The site on this target, a bacterial YcgL domain-containing protein (CSA09_01350), posed a mixed chemical problem. Leucine, phenylalanine and tryptophan side chains offered a greasy surface to cover, but beside them lay serines, a glutamate, a glutamine and backbone groups, which would need hydrogen-bond partners wherever a binder displaced water.

Target sequence: MQCTVYKSTKKQDAYIYIAIKDDFSCVPESLLKLFGEPVHVMDLDLQPERKLAQEKTAEVLQNLGEQGWHLQMPRENNWGMIKH

Starting binder, a 121-residue nanobody: QVQLVESGGGLVQAGGSLRLSCAASGFTGIVLVFRWYRQAPGKEREWVAAINWEGGRTYYADSVKGRFTISRDNAKNTVYLQMNSLKPEDTAVYYCNVLEIDADLNQYTYWGQGTQVTVSA

In silico complex, binder last:
């Protein structure tokens, strides 16, 4: 599945995945307001077997299919651990 | 705090219709998405439908497209699932789920206790 990853300008280490590059119509307006101006990071061909550094691929694919977007936040237990 | 109360379940013959409701209260953040899930005995819980709260955009699992309609009433904080052309395979406990977000982009999910839908042949 093709998707595009954007970085938040307002929240450090927050990213949003969407299915169609530059088409945020699927993303709730209140979320975009909190997320800030999206900054393109990469285009991604996300397959079920592909490993992501900080997210479960199955969860990303599920959210993209069920709601059209996936929000990735910094891990909650990142004290003393290195984020991927 | 956050409460989700499903209602509208029951027994119906195949080909019949039911309308489920999910009344929500107690949010302190911003509601983003309401969802319906269902779970048949001995099976994994499966996603059924979703509605983006503000824009009203809807999404459906392939198994229910054209038969089920998710809708909302913003004034009542209530989501509906209109289920038409019901099949015995639709027999399950139906759960309401909501995604809330706070000002720091922390996401919170909440589940209702479910409502039983039984479709007889």
């Amino acid at each position: 599945m093709q998707c595009t990853v954007y970085k938040s300008t307002k929240k450090q280490d927050a990213y949003i995945y969407i299915a169609i590059k530059d088409d945020f119509s699927c993303v709730p307006e209140s979320l975009l307001k909190l997320f800030g101006e999206p900054v393109h990071v990469m285009d991604l061909d996300l397959q079920p077997e592909r490993k992501l550094a900080q997210e479960k691929t199955a969860e990303v694919l599920q959210n993209l299919g069920e709601q059209g977007w996936h929000l990735q936040m910094p891990r909650e237990n990142n004290w003393g651990m290195i984020k991927h | 705090q956050v409460q989700l109360v499903e209602s509208g379940g029951g027994l119906v013959q195949a080909g019949g219709s039911l309308r489920l409701s999910c009344a929500a209260s107690g949010f302190t953040g911003i509601v983003l998405v309401f969802r319906w899930y269902r779970q048949a005995p001995g099976k994994e819980r499966e996603w059924v439908a979703a509605i983006n709260w503000e824009g009203g955009r809807t999404y459906y699992a392939d198994s229910v497209k054209g038969r089920f309609t998710i809708s909302r009433d913003n004034a009542k904080n209530t989501v509906y699932l209109q289920m038409n052309s019901l099949k015995p395979e639709d027999t399950a406990v139906y759960y309401c789920n909501v995604l809330e977000i706070d000002a720091d982009l922390n996401q919170y999910t909440y589940w209702g206790q479910g409502t039983q839908v039984t479709v007889s042949a």

Numbering ran sequentially along each chain, without an antibody scheme. Every structure and binding outcome here was a prediction, with no measured affinity behind it. A script chose the edits and applied them to the incumbent, the best design so far.

## Design 1: positions 54, 101 and 105

The binder received Glu54→Ile in CDR2, with Ile101→His and Leu105→Val in CDR3. Glu54 had hydrogen-bonded to the target's Ser30 and the backbone of Glu29 and Ser30. Ile101 had grazed target Leu31, Leu34 and Leu71, while Leu105 had packed against Lys11, Leu34, Phe35 and Met73.

The variant was a poorer predicted binder and was dropped. Its placement was uncertain. Lost hydrogen bonds or valine's shorter reach could have contributed, but no edit was isolated.

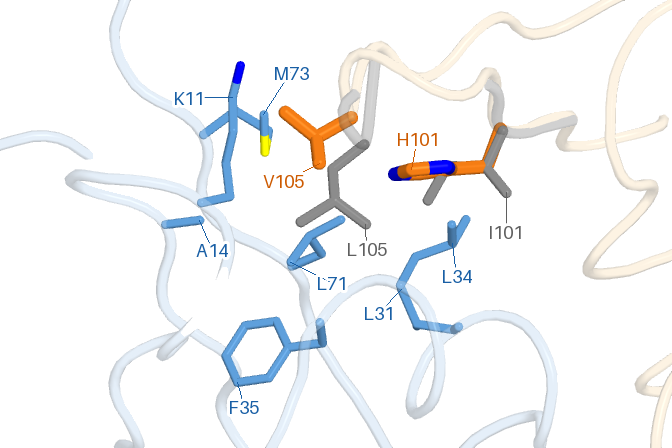
Leu105→Val and Ile101→His laid onto the incumbent's pose near target Leu31, Leu34 and Phe35, with old side chains gray, new ones orange and target residues blue. The close-ups each come from a single predicted structure, whose polar contacts are dashed; the text follows the consensus of the predictions, so the two can differ.

## Design 2: positions 59, 99 and 102

Tyr59→Gly in CDR2 came with Leu99→Phe and Asp102→Gly in CDR3. Tyr59 had covered target Glu66, Gln67 and Gly68 and hydrogen-bonded to the Gln67 backbone. Leu99 had rested on target Trp69, and Asp102 had brushed Leu34.

Together the edits were expected to hurt and were discarded. No reliable pose emerged. Removing the tyrosine ring was one plausible cause, as was the flexibility of the added glycines.

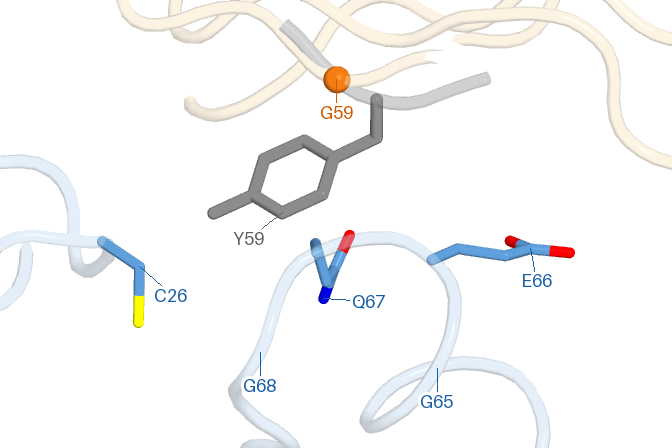
Tyr59→Gly beside target Glu66, Gln67 and Gly68.

## Design 3: position 104

Asp104→Ser removed a CDR3 charge that had only skimmed target Lys11 and Met73.

The prediction was essentially unchanged, so the incumbent stayed. Serine made the same faint contacts, suggesting that the aspartate had gained little from the nearby lysine.

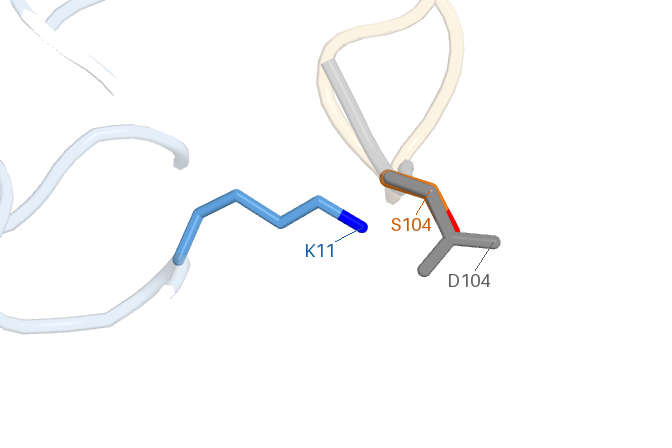
Asp104→Ser near target Lys11.

## Design 4: positions 32, 101 and 106

Leu32→Phe in CDR1 joined Ile101→Phe and Asn106→Met in CDR3. Leu32 had sat against target Pro28, Leu31 and Trp69. Ile101 had lightly touched the target's leucines, and Asn106 its Met73.

This design came out behind in the prediction and was set aside. It had no dependable pose. The rigid rings may have crowded the hydrophobic patch, though the edits could not be separated.

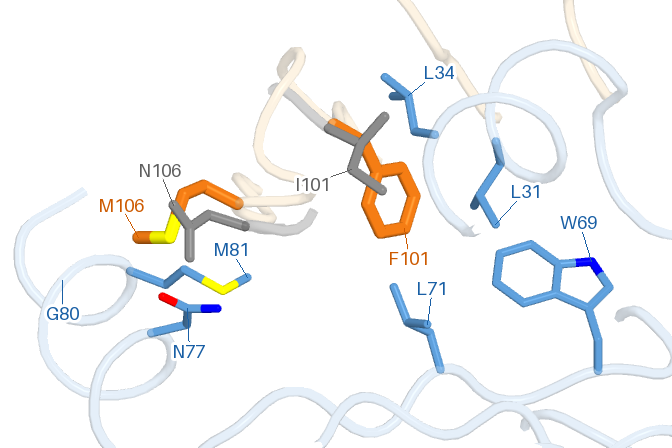
Ile101→Phe and Asn106→Met near target Leu31, Leu34, Trp69 and Leu71.

## Design 5: position 32

Leu32→Met replaced the branched CDR1 side chain lying on target Pro28, Leu31 and Trp69.

The result was a better predicted binder and became the incumbent. Met32 kept Pro28 and Trp69, while the binder's Ile101 took up packing on Leu31. Binder Val33 also settled against target Gln67, and Asn52 hydrogen-bonded to that residue's backbone. An unbranched, flexible side chain probably let its neighbors fit more closely.

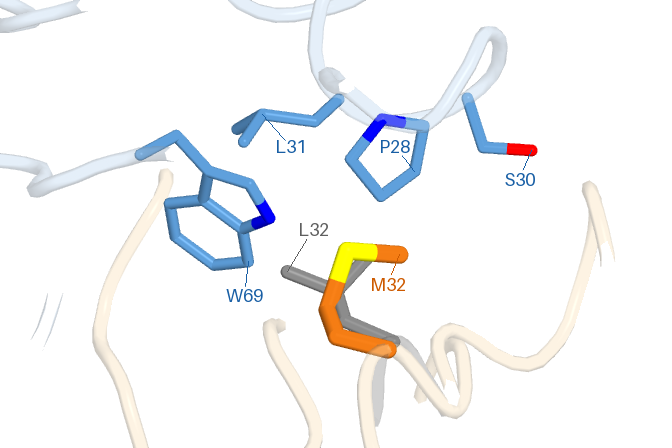
Leu32→Met among target Pro28, Leu31 and Trp69.

## Design 6: position 54

Glu54→Asp shortened the CDR2 acid that had packed on target Pro28 and Ser30, hydrogen-bonding to Ser30 and the Glu29 and Ser30 backbone.

Predicted binding fell far behind, and Glu54 was retained. The variant could not be placed with confidence. Since the charge was preserved, reach probably mattered: glutamate appeared to cap the start of a target helix, where backbone NH groups lack partners.

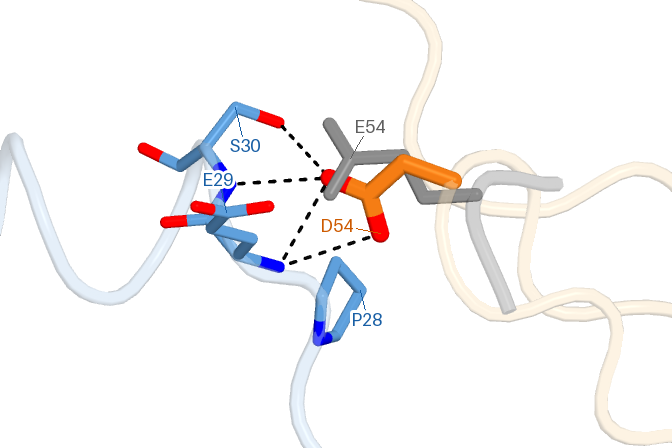
Glu54→Asp beside target Pro28, Glu29 and Ser30.

## Design 7: position 104

Asp104→Arg reversed the charge of a CDR3 residue in marginal contact with target Lys11 and Met73.

The edit was expected neither to help nor to hurt, and was not kept. Arginine touched the same residues just as lightly, so this position probably faced mostly solvent.

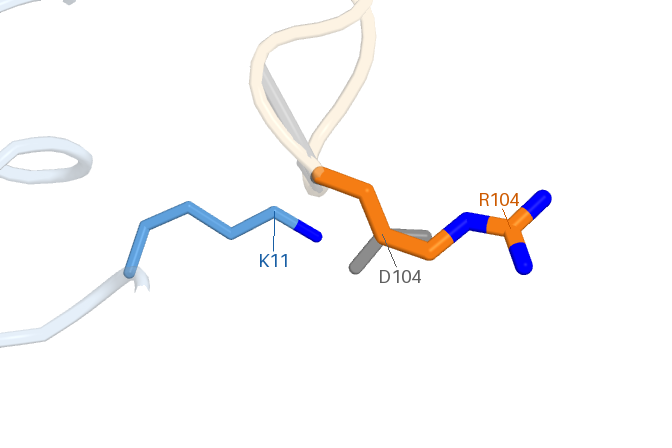
Asp104→Arg near target Lys11.

## Design 8: positions 35, 103 and 105

Arg35→Leu in CDR1 accompanied Ala103→Ile and Leu105→Pro in CDR3. Arg35 had hydrogen-bonded to target Gln67, and Ala103 had grazed Leu34. Leu105 had nestled among target Lys11, Leu34, Phe35, Leu71 and Met73.

The combination, a much poorer predicted binder, was rejected. No trustworthy pose was found. Leucine could not supply arginine's hydrogen bond, and proline may have distorted the loop, but their shares remained unknown.

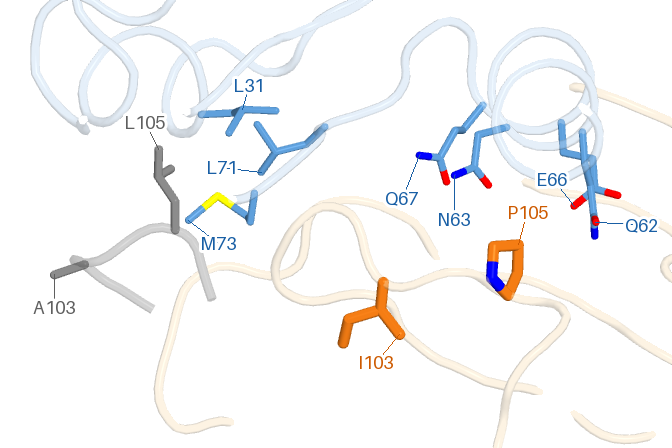
Leu105→Pro and Ala103→Ile laid onto the incumbent's pose, with target Leu31, Leu71 and Met73 drawn.

## Design 9: position 35

Arg35→Lys exchanged one cation for another where CDR1 had hydrogen-bonded to target Gln67.

Lysine came out ahead in the prediction and was carried forward with Met32. It kept the Gln67 bond and added a salt bridge to target Glu66. The binder's framework Tyr37 regained a hydrogen bond to Glu66, and Val33 packed on target Trp69. The compact ammonium group probably fitted this polar corner better than arginine's broad guanidinium.

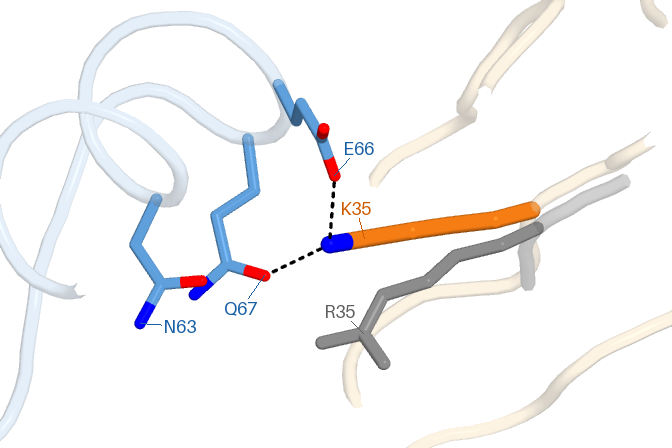
Arg35→Lys beside target Asn63, Glu66 and Gln67.

## Design 10: position 59

Tyr59→Trp enlarged the CDR2 ring that had covered target Glu66, Gln67 and Gly68 and hydrogen-bonded to the Gln67 backbone.

The designs were about level in the prediction, and tyrosine stayed. Tryptophan packed on target Cys26 and Gln67 without the hydrogen bond. Binder Tyr37 gained packing on Glu66, but Met32 lost Trp69, and Val33 lost Gln67 and Trp69. Gains and losses seemingly cancelled.

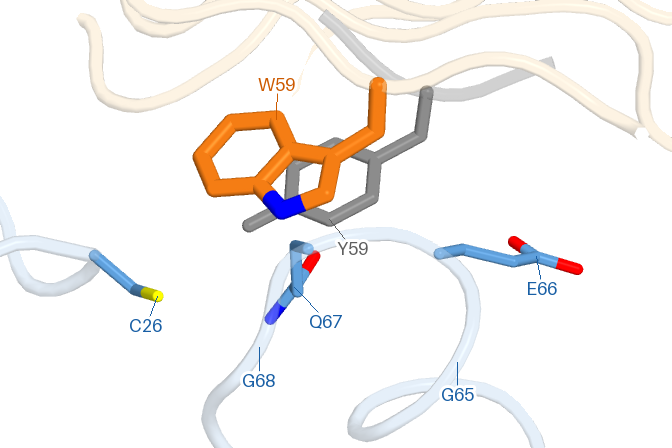
Tyr59→Trp near target Cys26, Glu66 and Gln67.

## Design 11: positions 50, 105 and 107

Ala50→Lys in CDR2 was combined with Leu105→Tyr and Gln107→Leu in CDR3. Ala50 had brushed target Glu66, and Leu105 had occupied the patch around Phe35. Gln107 had packed on target Leu71 and hydrogen-bonded to its backbone.

These edits were expected to hurt badly, and none was kept. The pose was unresolved. Crowding by lysine or tyrosine and loss of the glutamine's amide were all possible causes.

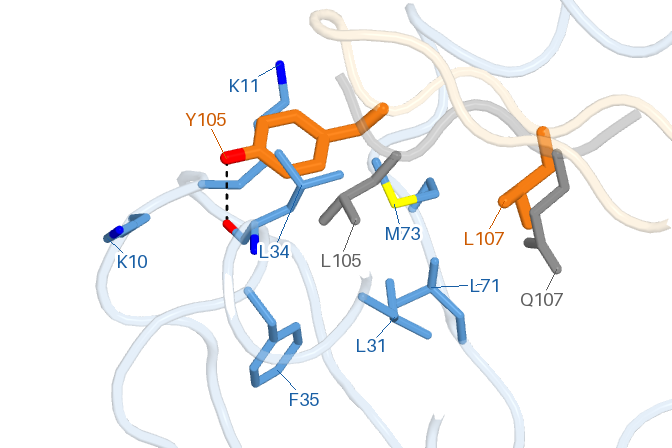
Leu105→Tyr and Gln107→Leu near target Leu34, Phe35, Leu71 and Met73.

## Design 12: position 104

Asp104→Ser was tried again, now alongside Met32 and Lys35. The aspartate still only skimmed target Lys11 and Met73.

Predicted binding held steady, and the incumbent stood. Serine's contacts were equally slight, consistent with a peripheral position.

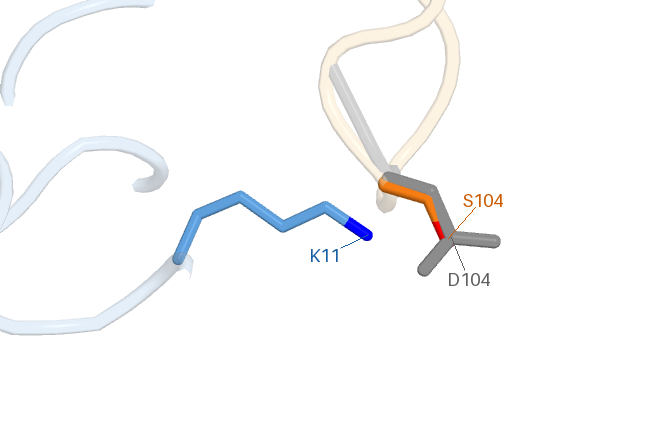
Asp104→Ser beside target Lys11.

## Design 13: position 103

Ala103→Ser added a hydroxyl where CDR3 had grazed target Leu34.

It made no appreciable difference to the prediction and was not adopted. Serine also just reached Leu34, and its hydroxyl probably stayed in water.

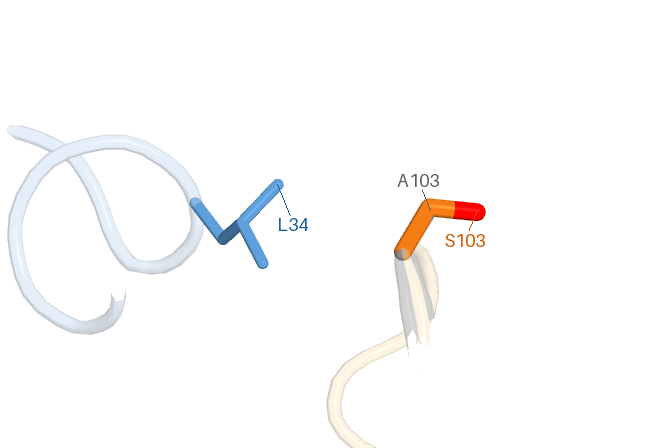
Ala103→Ser near target Leu34.

## Design 14: positions 55, 59 and 110

Gly55→Ser and Tyr59→Trp in CDR2 came with Tyr110→Asn in CDR3. Neither Gly55 nor Tyr110 had touched the target consistently, whereas Tyr59 had lain across Glu66, Gln67 and Gly68, bonded to the Gln67 backbone.

This was a far better predicted binder, and all three edits entered the incumbent. Trp59 packed on target Cys26, Glu66 and Gln67, while Ser55 and Asn110 made no lasting contact. Binder Ile30 and Glu54 stopped packing on target Ser30, and Asn52 lost its bond to the Gln67 backbone.

The contacts did not explain the gain. Because tryptophan alone had been neutral, one or both of the other edits presumably contributed, perhaps through loop shape.

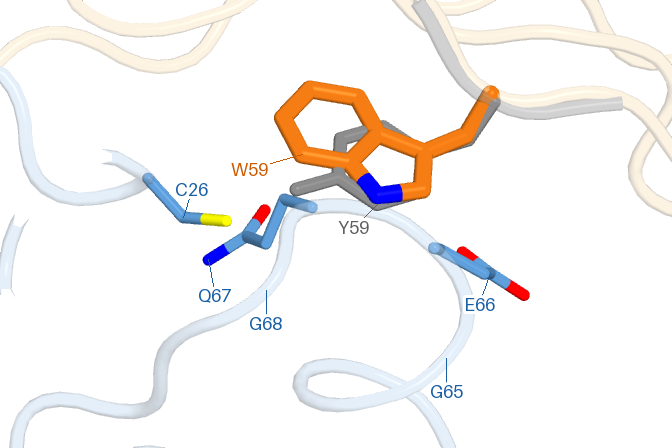
Tyr59→Trp beside target Cys26, Glu66 and Gln67.

## Design 15: position 103

Ala103→Ser was repeated on the new incumbent, whose alanine still lightly touched target Leu34.

The prediction again hardly moved, and alanine remained. Serine kept the glancing contact, so either small residue seemed acceptable.

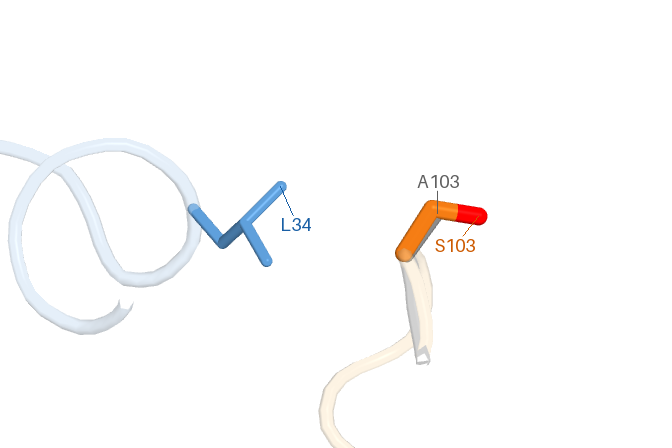
Ala103→Ser beside target Leu34.

## Design 16: position 57

Arg57→Lys altered a CDR2 residue that had hydrogen-bonded to target Ser25 and packed on Cys26.

The variant was a comparable predicted binder and was not taken up. Lysine kept Cys26 but lost the Ser25 bond, while binder Trp59 gained packing on target Gly68. That bond was probably minor, or its loss was offset.

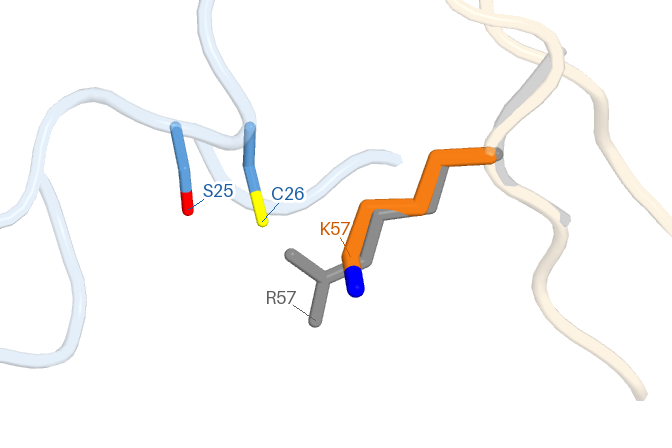
Arg57→Lys near target Ser25 and Cys26.

## Design 17: position 105

Leu105→Arg put a charge where CDR3 had packed against target Lys11, Leu34, Phe35, Leu71 and Met73.

Arginine came out far behind in the prediction, and leucine stayed. It still reached Lys11, Leu34 and Met73 and hydrogen-bonded to the Leu34 backbone, but lost Phe35 and Leu71. Binder Met32 and Ile101 both left target Leu31, although Ile30 regained Ser30. A cation probably suited this greasy patch beside a lysine poorly.

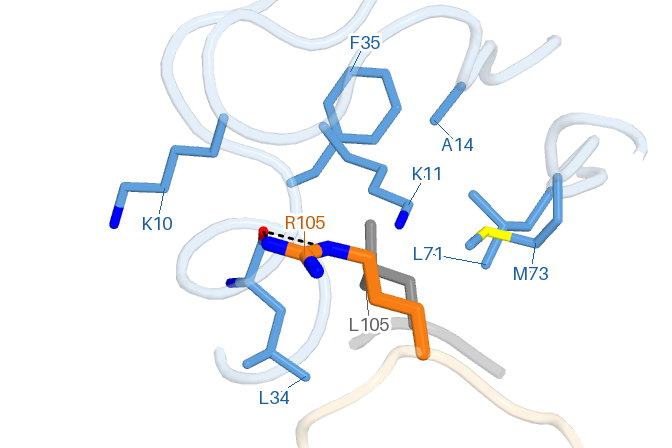
Leu105→Arg among target Lys11, Leu34, Phe35, Leu71 and Met73.

## What the predictions favored

Design 14 was the best overall, carrying Leu32→Met, Arg35→Lys, Gly55→Ser, Tyr59→Trp and Tyr110→Asn. It was a far better predicted binder than the start, with a confidently modelled interface.

Final sequence: QVQLVESGGGLVQAGGSLRLSCAASGFTGIVMVFKWYRQAPGKEREWVAAINWESGRTWYADSVKGRFTISRDNAKNTVYLQMNSLKPEDTAVYYCNVLEIDADLNQYTNWGQGTQVTVSA

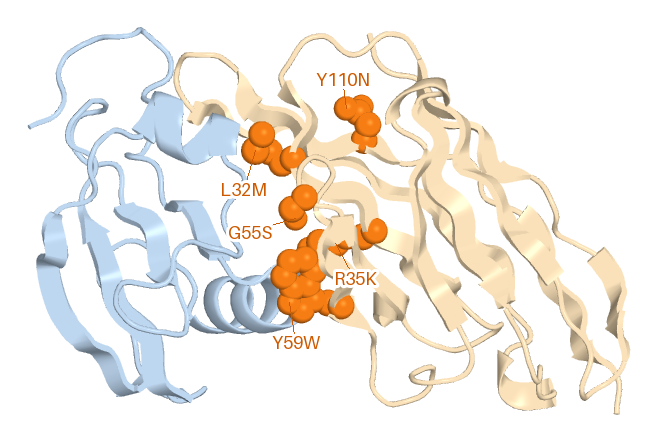
The final complex, with the target pale blue, the binder pale orange and side chains differing from the start as orange spheres.

On the target's hydrophobic face, the predictions favored nonpolar, nonaromatic binder side chains: flexible Met32 on Pro28, Leu31 and Trp69, supported by Leu99 and Ile101, and Leu105 against Leu34, Phe35, Leu71 and Met73.

Around it, they favored polar groups of the right reach. Binder Glu54 met the target's Glu29 and Ser30 backbone, Lys35 engaged Glu66 and Gln67 with Tyr37 alongside, and Gln107 bonded to the Leu71 backbone. Either tyrosine or tryptophan served at binder position 59, and arginine or lysine at 57. Position 103 tolerated serine, and 104 either charge.

The clearest things to avoid, by prediction, were a shorter acid at 54 and arginine at 105. Phenylalanine at 32, glycine at 59, leucine at 35 or 107, and valine, proline or tyrosine at 105 appeared only in losing combinations, so they remained suspect without being individually to blame.